Side-chain changes in a minibinder against an MTTase N-terminal domain

The binder covers a mixed surface of helix, strand and loop, where hydrophobic side chains lie among aspartates and accessible backbone groups. This surface belongs to the MTTase N-terminal domain of tRNA-2-methylthio-N(6)-dimethylallyladenosine synthase from Opitutus terrae.

Target sequence: NRVHIKTYGCQMNERDSEAVAAMLRARGYRIVADENDCDILLLNTCSVRDAAEQKAIGKAGYLQQRKKKQPDFVLGILGCMAQNRGASLLDQLPDVDLIVGTQKFHQVPGYLDNLRA

Starting binder, 87 residues: MEELIRELEEVREKLARATSPEEVERLRKRFERLQKKIYKRPEVDVQELQVLRSEARRKGKSPKAFARAIKKFIEALREQVEEAKNQ

Predicted starting complex, target first:
Amino acid sequence: NRVHIKTYGCQMNERDSEAVAAMLRARGYRIVADENDCDILLLNTCSVRDAAEQKAIGKAGYLQQRKKKQPDFVLGILGCMAQNRGASLLDQLPDVDLIVGTQKFHQVPGYLDNLRA
Amino acid sequence: MEELIRELEEVREKLARATSPEEVERLRKRFERLQKKIYKRPEVDVQELQVLRSEARRKGKSPKAFARAIKKFIEALREQVEEAKNQ
């Protein structure tokens, strides 16, 4: 139930991350500050700059290894990168559990509930 | 696409009757191969299907739970295929 949200990019992404966090808290999830001490890690990404996208992809690639030690670890990619790249992200990041675009943020709590069940 | 869906239905049906961990693991690998082919199809909305695929992978220790998750995946896939035909 411990969720860390790592936000890349602009102030708009920070607002979106705060909204997702609020919805998750309302569902009983705990938002934690330490990415190393979480069960669920959501990367809220921006596709405005290629460098920021590559940074987020690299981080996601590193985080996928965590599943070896923590089998129930959930990794999600949210935001503009998820919206714009969609399935192509899975070529590089085959073990990501969620890919959720900006228009579907309201569905994230339900998706996480389903994965925990 | 209909052939892929038929193969997924076969995996679900065999999981419902599976009695050994070895059979369940073979069926899991078959599901994953089919899912990869499905994601290459242009009519697929990966965002919705990825959640259902993840649910199926996490529930794979129980044959019944795995079969139910695959059923959800198939239902969502059929809806997407039907939607694409109407466009």

All structures and effects on binding here come from calculation, not experiment. The starting binder meets the target mainly through helix 3, with further contacts from helix 2 and the connecting loop. Each step changes the binder and is compared with the baseline, the best design up to that point.

Step 1. Q47D and Q50D together are predicted to impair binding severely. In the baseline, binder Gln47 rests on target Ile99 and Val100 and hydrogen-bonds to the Gly101 backbone, while binder Gln50 lies against target Leu90 and bonds to the Val96 backbone. The variant cannot be placed reliably, perhaps because aspartates are shorter, charged and unable to donate hydrogen bonds as an amide does.

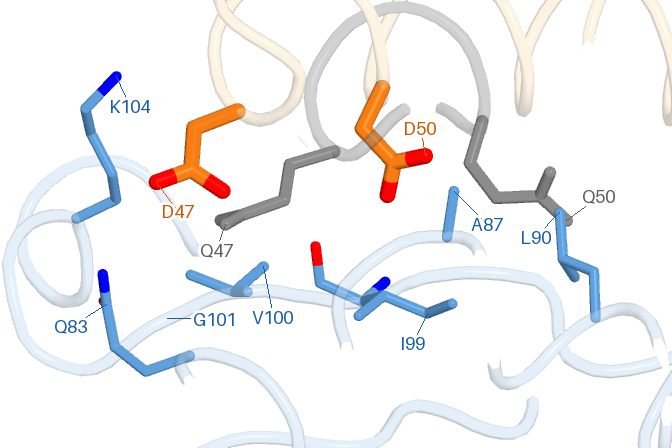
Q47D and Q50D, with old side chains in gray, new ones in orange and target residues, including Leu90, Ile99, Val100 and Gly101, in blue. Dashes in these pictures mark polar contacts in a single prediction; the discussion ignores those that don't recur across predictions.

Step 2. E55S leaves predicted binding about the same. Binder Glu55 only grazes target Asn114 and Leu115, and serine grazes Leu115 alone, so there is probably little to lose. Glutamate stays.

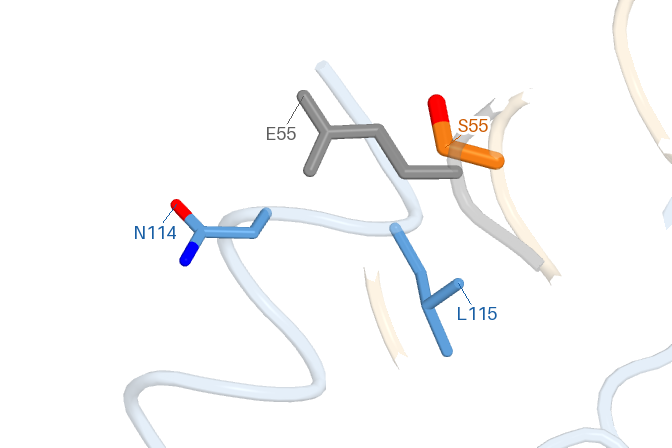
E55S beside target Asn114 and Leu115.

Step 3. K59R is slightly favored by the calculation. Lysine merely brushes target Asn114 and Ala117, whereas arginine hydrogen-bonds to the Ala117 backbone, plausibly helped by its longer reach. The change enters the baseline.

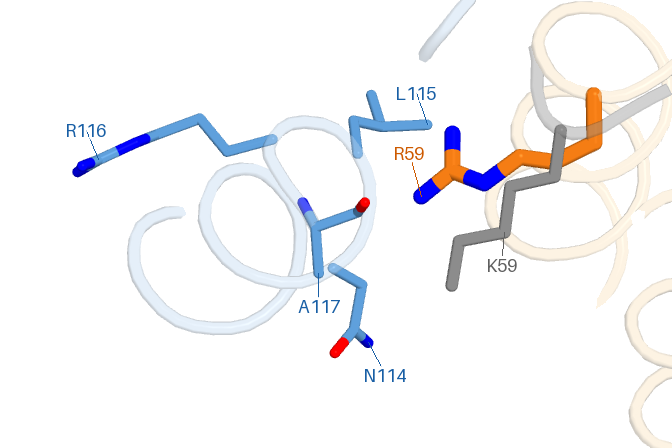
K59R beside target Asn114, Leu115, Arg116 and Ala117.

Step 4. I70L makes no appreciable difference to the score. Neither side chain at this helix 4 position keeps contact with the target, and isoleucine is retained.

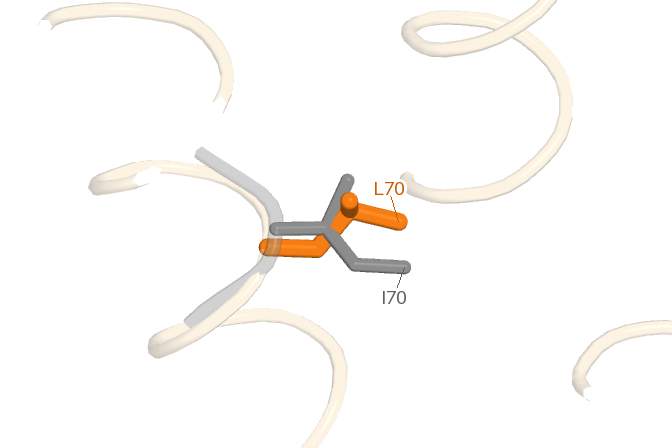
I70L, with no target residue near enough to be drawn.

Step 5. With R57N, the design is predicted to bind about as well as the baseline. Binder Arg57 forms a salt bridge with target Asp95 and a hydrogen bond to the Pro94 backbone, and asparagine keeps neither. These contacts apparently add little net benefit, although arginine stays in place.

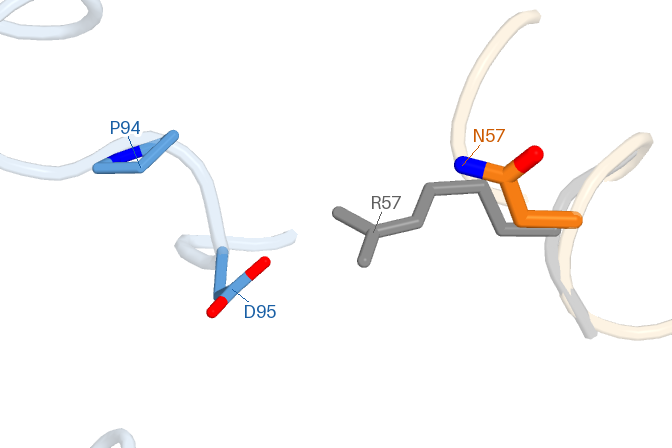
R57N beside target Pro94 and Asp95.

Step 6. E55M is disfavored by the calculation. Methionine settles against target Asn114 and Leu115, which glutamate hardly reaches, but binder Tyr39 loses its packing with target Leu90, as does binder Gln47 with target Ile99 and Val100. The local gain may come at the expense of fit elsewhere.

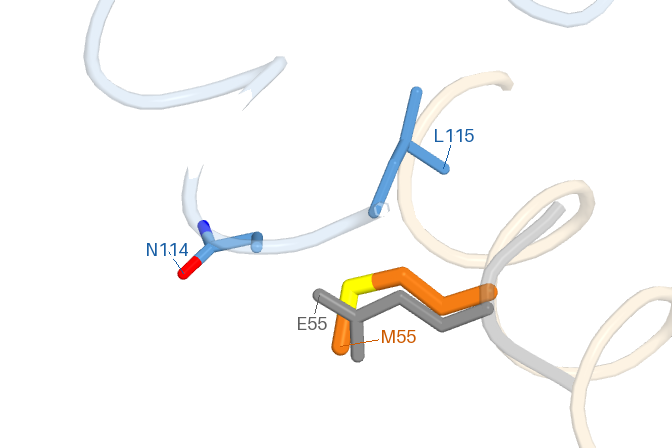
E55M beside target Asn114 and Leu115.

Step 7. The pair K40H and V51A is predicted to improve binding. On binder helix 2, Lys40 has no lasting contact, while histidine lies against target Ala87 and hydrogen-bonds to Asp91. On helix 3, alanine keeps valine's contact with target Tyr111 but gives up Leu98, and binder Glu55 gains a hydrogen bond to target Asn114. This step alone cannot divide the credit, and both changes are carried forward.

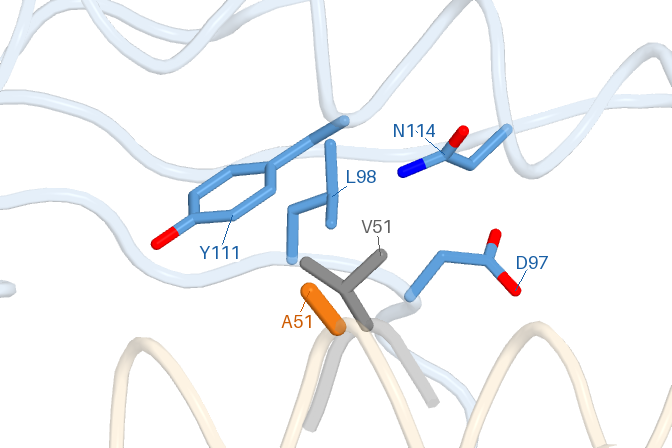
V51A among target Asp97, Leu98, Tyr111 and Asn114.

Step 8. Q50D on its own is far inferior by the score. Glutamine contacts target Leu90 and the Val96 backbone, but with aspartate no dependable arrangement of the complex emerges. A carboxylate probably fares badly between a hydrophobic side chain and backbone carbonyls. This change could account for step 1, leaving the separate effect of Q47D unknown.

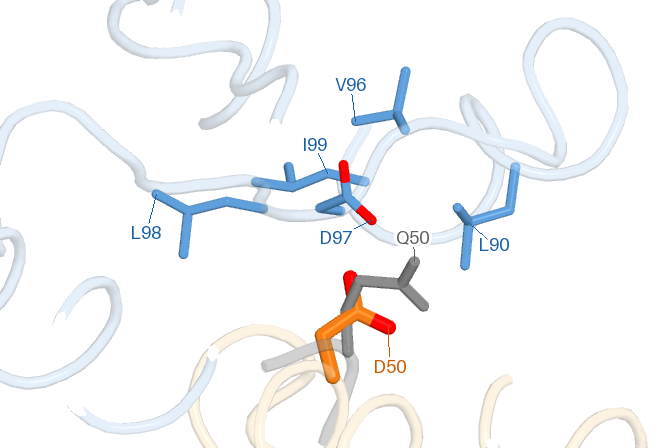
Q50D among target Leu90, Val96, Asp97, Leu98 and Ile99.

Step 9. The V46M variant is predicted to bind much worse. Methionine touches target Ala87 as valine does, but binder Asp45 loses its salt bridge to target Lys104, and binder Gln47 its packing against target Ile99 and Val100. The longer side chain may disturb the seating of the start of helix 3, despite new contacts for binder Tyr39.

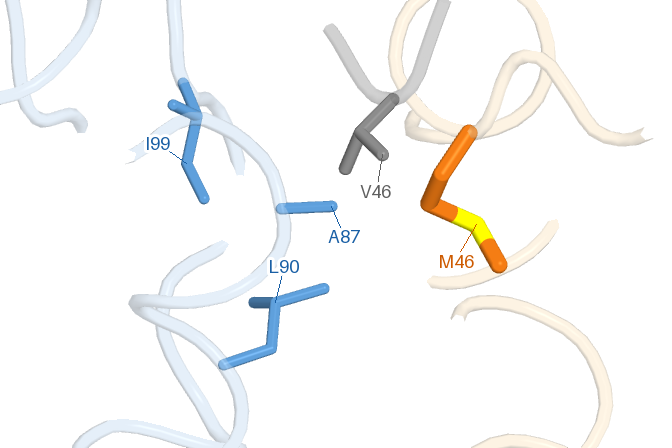
V46M beside target Ala87, Leu90 and Ile99.

Step 10. The reversal A51V is neutral in the calculation. Valine adds target Leu115 to the Tyr111 contact, while binder Glu55 loses target Asn114. Alanine stays, and the similar result with either residue points to K40H as the source of the gain in step 7.

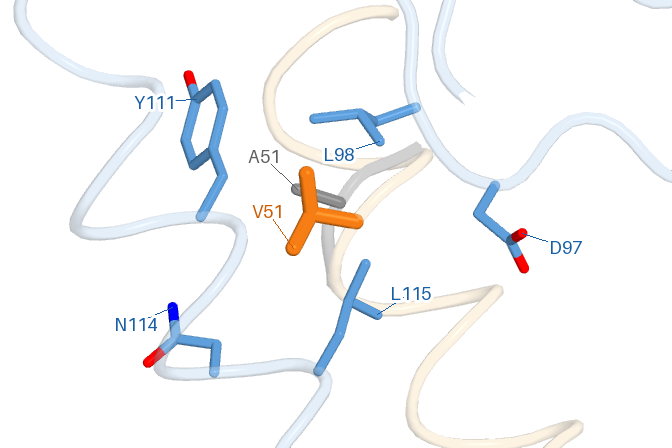
A51V among target Leu98, Tyr111, Asn114 and Leu115.

Step 11. Combining V46R with R53V is strongly disfavored by the calculation. Binder Arg46 keeps the contact with target Ala87 and adds a bond to its backbone and a salt bridge to Asp91, while binder Val53 loses arginine's bond to the target Pro94 backbone. Binder His40 also loses its bond to target Asp91, and binder Asp45 its bridge to target Lys104. Crowding at position 46 would agree with step 9, but neither change is isolated here.

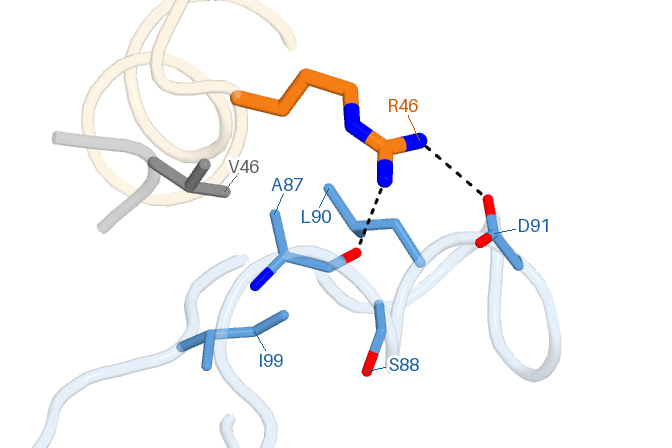
V46R beside target Ala87, Leu90 and Asp91.

Step 12. A51P scores level with the baseline and is not adopted. Proline touches target Tyr111 just as alanine does. Although proline usually strains a helix, this position seems to accept several compact side chains.

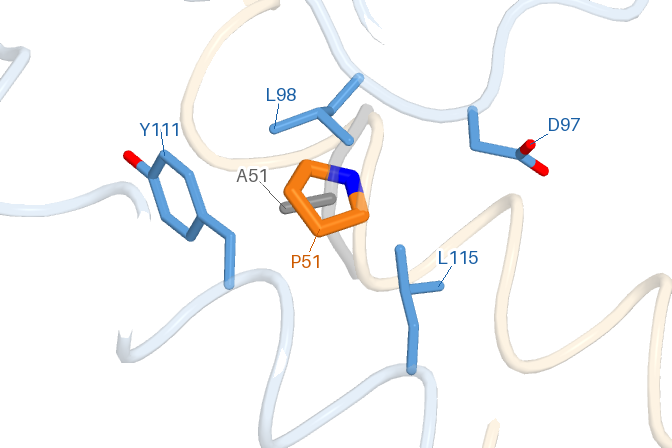
A51P among target Asp97, Leu98, Tyr111 and Leu115.

Step 13. R59S is predicted to impair binding greatly. In this baseline, binder Arg59 hydrogen-bonds to the backbone of target Asn114, whereas serine makes no stable contact. Binder Glu55 and Arg58 also lose their packing against target Asn114 and Leu115, respectively, suggesting that a long side chain helps fasten this end of helix 3.

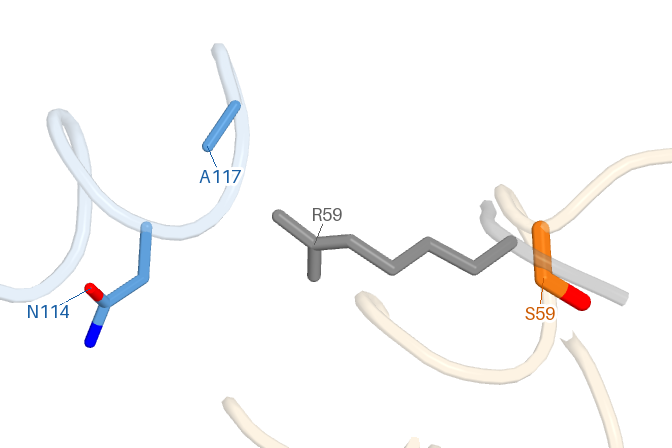
R59S beside target Asn114 and Ala117.

Step 14. Y39R is far superior by the score. Tyrosine only leans on target Leu90. Arginine preserves that contact, reaches Ala87, hydrogen-bonds to the Leu90 backbone and forms a salt bridge with Asp91. Its aliphatic stem and charged tip appear well matched to a hydrophobic patch with an acidic edge, and it joins the baseline.

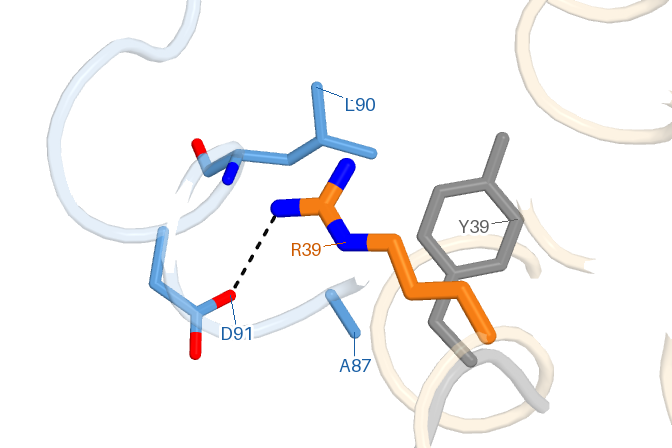
Y39R beside target Ala87, Leu90 and Asp91.

Step 15. After the reversal H40K, the design is predicted to bind worse. Lysine forms a salt bridge with target Asp91, but histidine both hydrogen-bonds to that residue and covers Ala87. With binder Arg39 already pairing with the aspartate, the ring's packing may be worth more than a second positive charge.

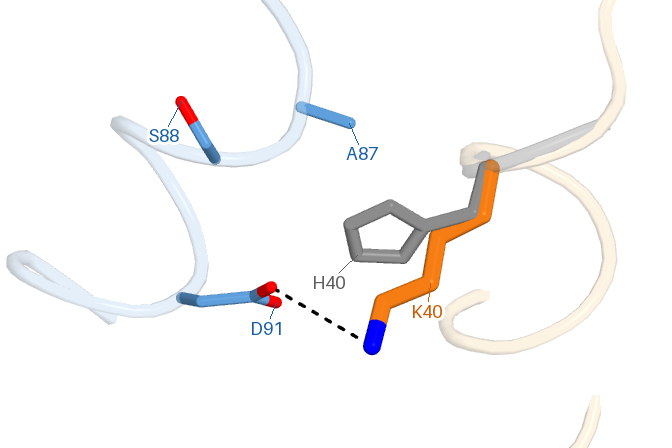
H40K beside target Ala87, Ser88 and Asp91.

Step 16. S54R is heavily disfavored by the calculation. Serine sits against target Asp97 and bonds to its backbone. Arginine gains a salt bridge to Asp97 and bonds to the backbones of target Asp72 and Phe73, but it approaches the positive target Lys67, and the binder shifts position. Binder His40 and Asp45 lose target Ala87 and Lys104, respectively. Bulk and charge repulsion may both contribute.

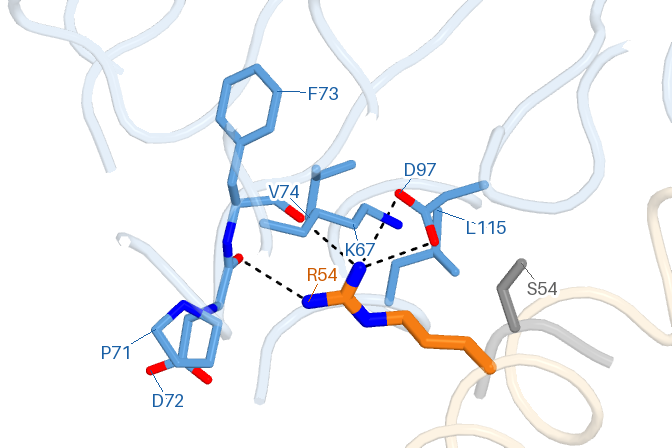
S54R among target Lys67, Asp72, Phe73, Asp97 and Leu115.

Step 17. R59K has essentially no effect on predicted binding. Lysine keeps the bond to the target Asn114 backbone and also rests on Ala117. Arginine remains, but given its slim advantage in step 3 and the result with serine, either long, basic residue seems to serve.

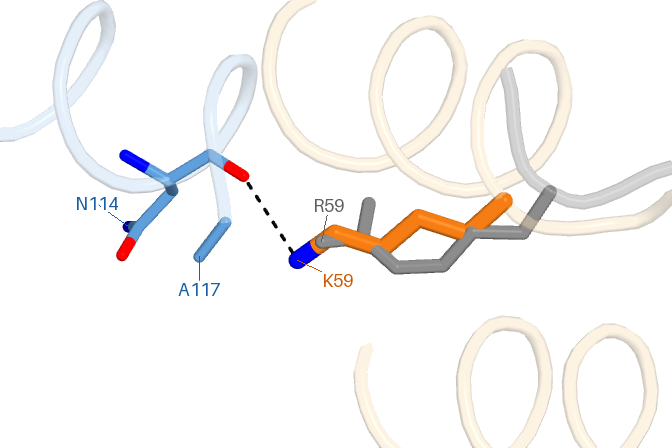
R59K beside target Asn114 and Ala117.

Step 18. R58M is inferior by the score. Methionine preserves packing with target Leu115, but forfeits arginine's salt bridge to Asp72 and its hydrogen bonds to the backbones of both residues. Hydrophobic contact alone appears not to replace these polar links.

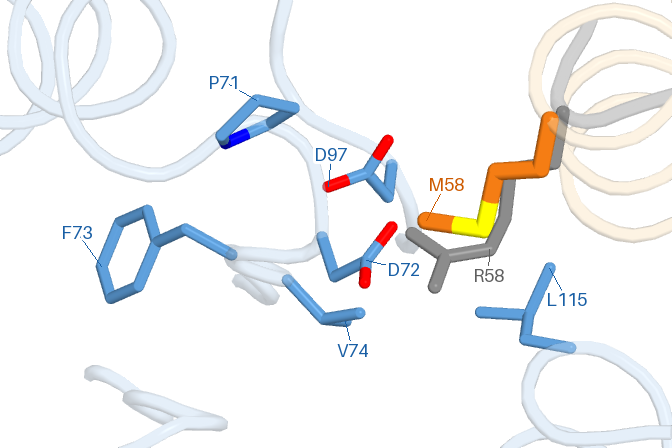
R58M among target Asp72, Asp97 and Leu115.

Step 19. The design with R39M and H40R is predicted to bind far worse. Binder Met39 only skims target Ala87, losing arginine's hold on Leu90 and Asp91. Binder Arg40 bridges to target Asp91 but lacks histidine's contact with Ala87. Moving the charge along by one residue does not seem to compensate, though the two effects cannot be separated.

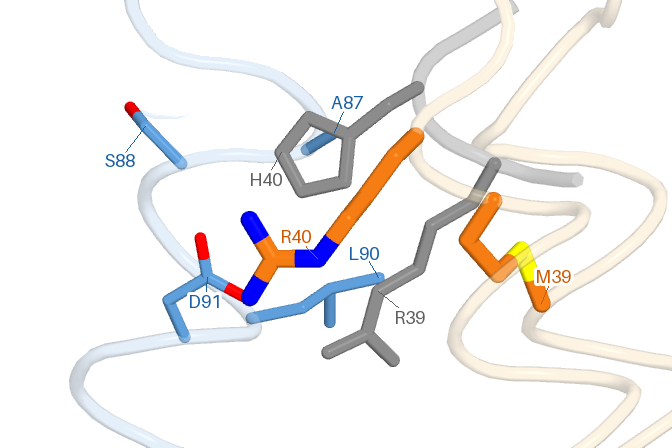
R39M and H40R beside target Ala87, Ser88, Leu90 and Asp91.

The best design overall is that of step 14. It carries Y39R, K40H, V51A and K59R, has a confidently modelled interface and is predicted to bind far better than the starting binder.

Final sequence: MEELIRELEEVREKLARATSPEEVERLRKRFERLQKKIRHRPEVDVQELQALRSEARRRGKSPKAFARAIKKFIEALREQVEEAKNQ

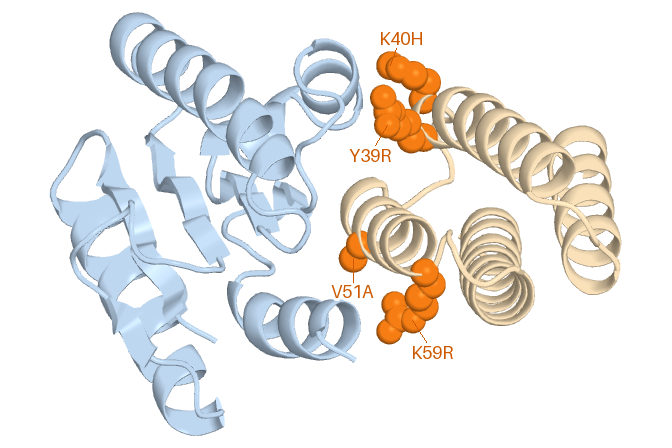
The final complex, with the target in pale blue, the binder in pale orange and side chains that differ from the start as orange spheres.

Against this target, the predictions favor side chains that combine packing with hydrogen bonding. On binder helix 2, these are arginine at 39 and histidine at 40, facing the target patch of Ala87, Leu90 and Asp91. On helix 3, they favor glutamine at 50 against target Leu90 and the Val96 backbone, arginine at 58 between target Asp72 and Leu115, and arginine or lysine at 59 to reach the backbone near target Asn114. Binder Gln47 is well placed on the target strand, though its contribution is never isolated. Compact residues suit positions 46 and 54, where valine and serine are preferred to the longer alternatives tried.

Binder positions 51, 57 and 70 tolerate the changes examined, and 55 accepts serine but is predicted to suffer with methionine. The calculation argues against aspartate at 50, long side chains at 46 or 54, and removal of the basic groups at 58 or 59. It also cautions against gaining a local contact, even a salt bridge, at the cost of the fit along the rest of the interface.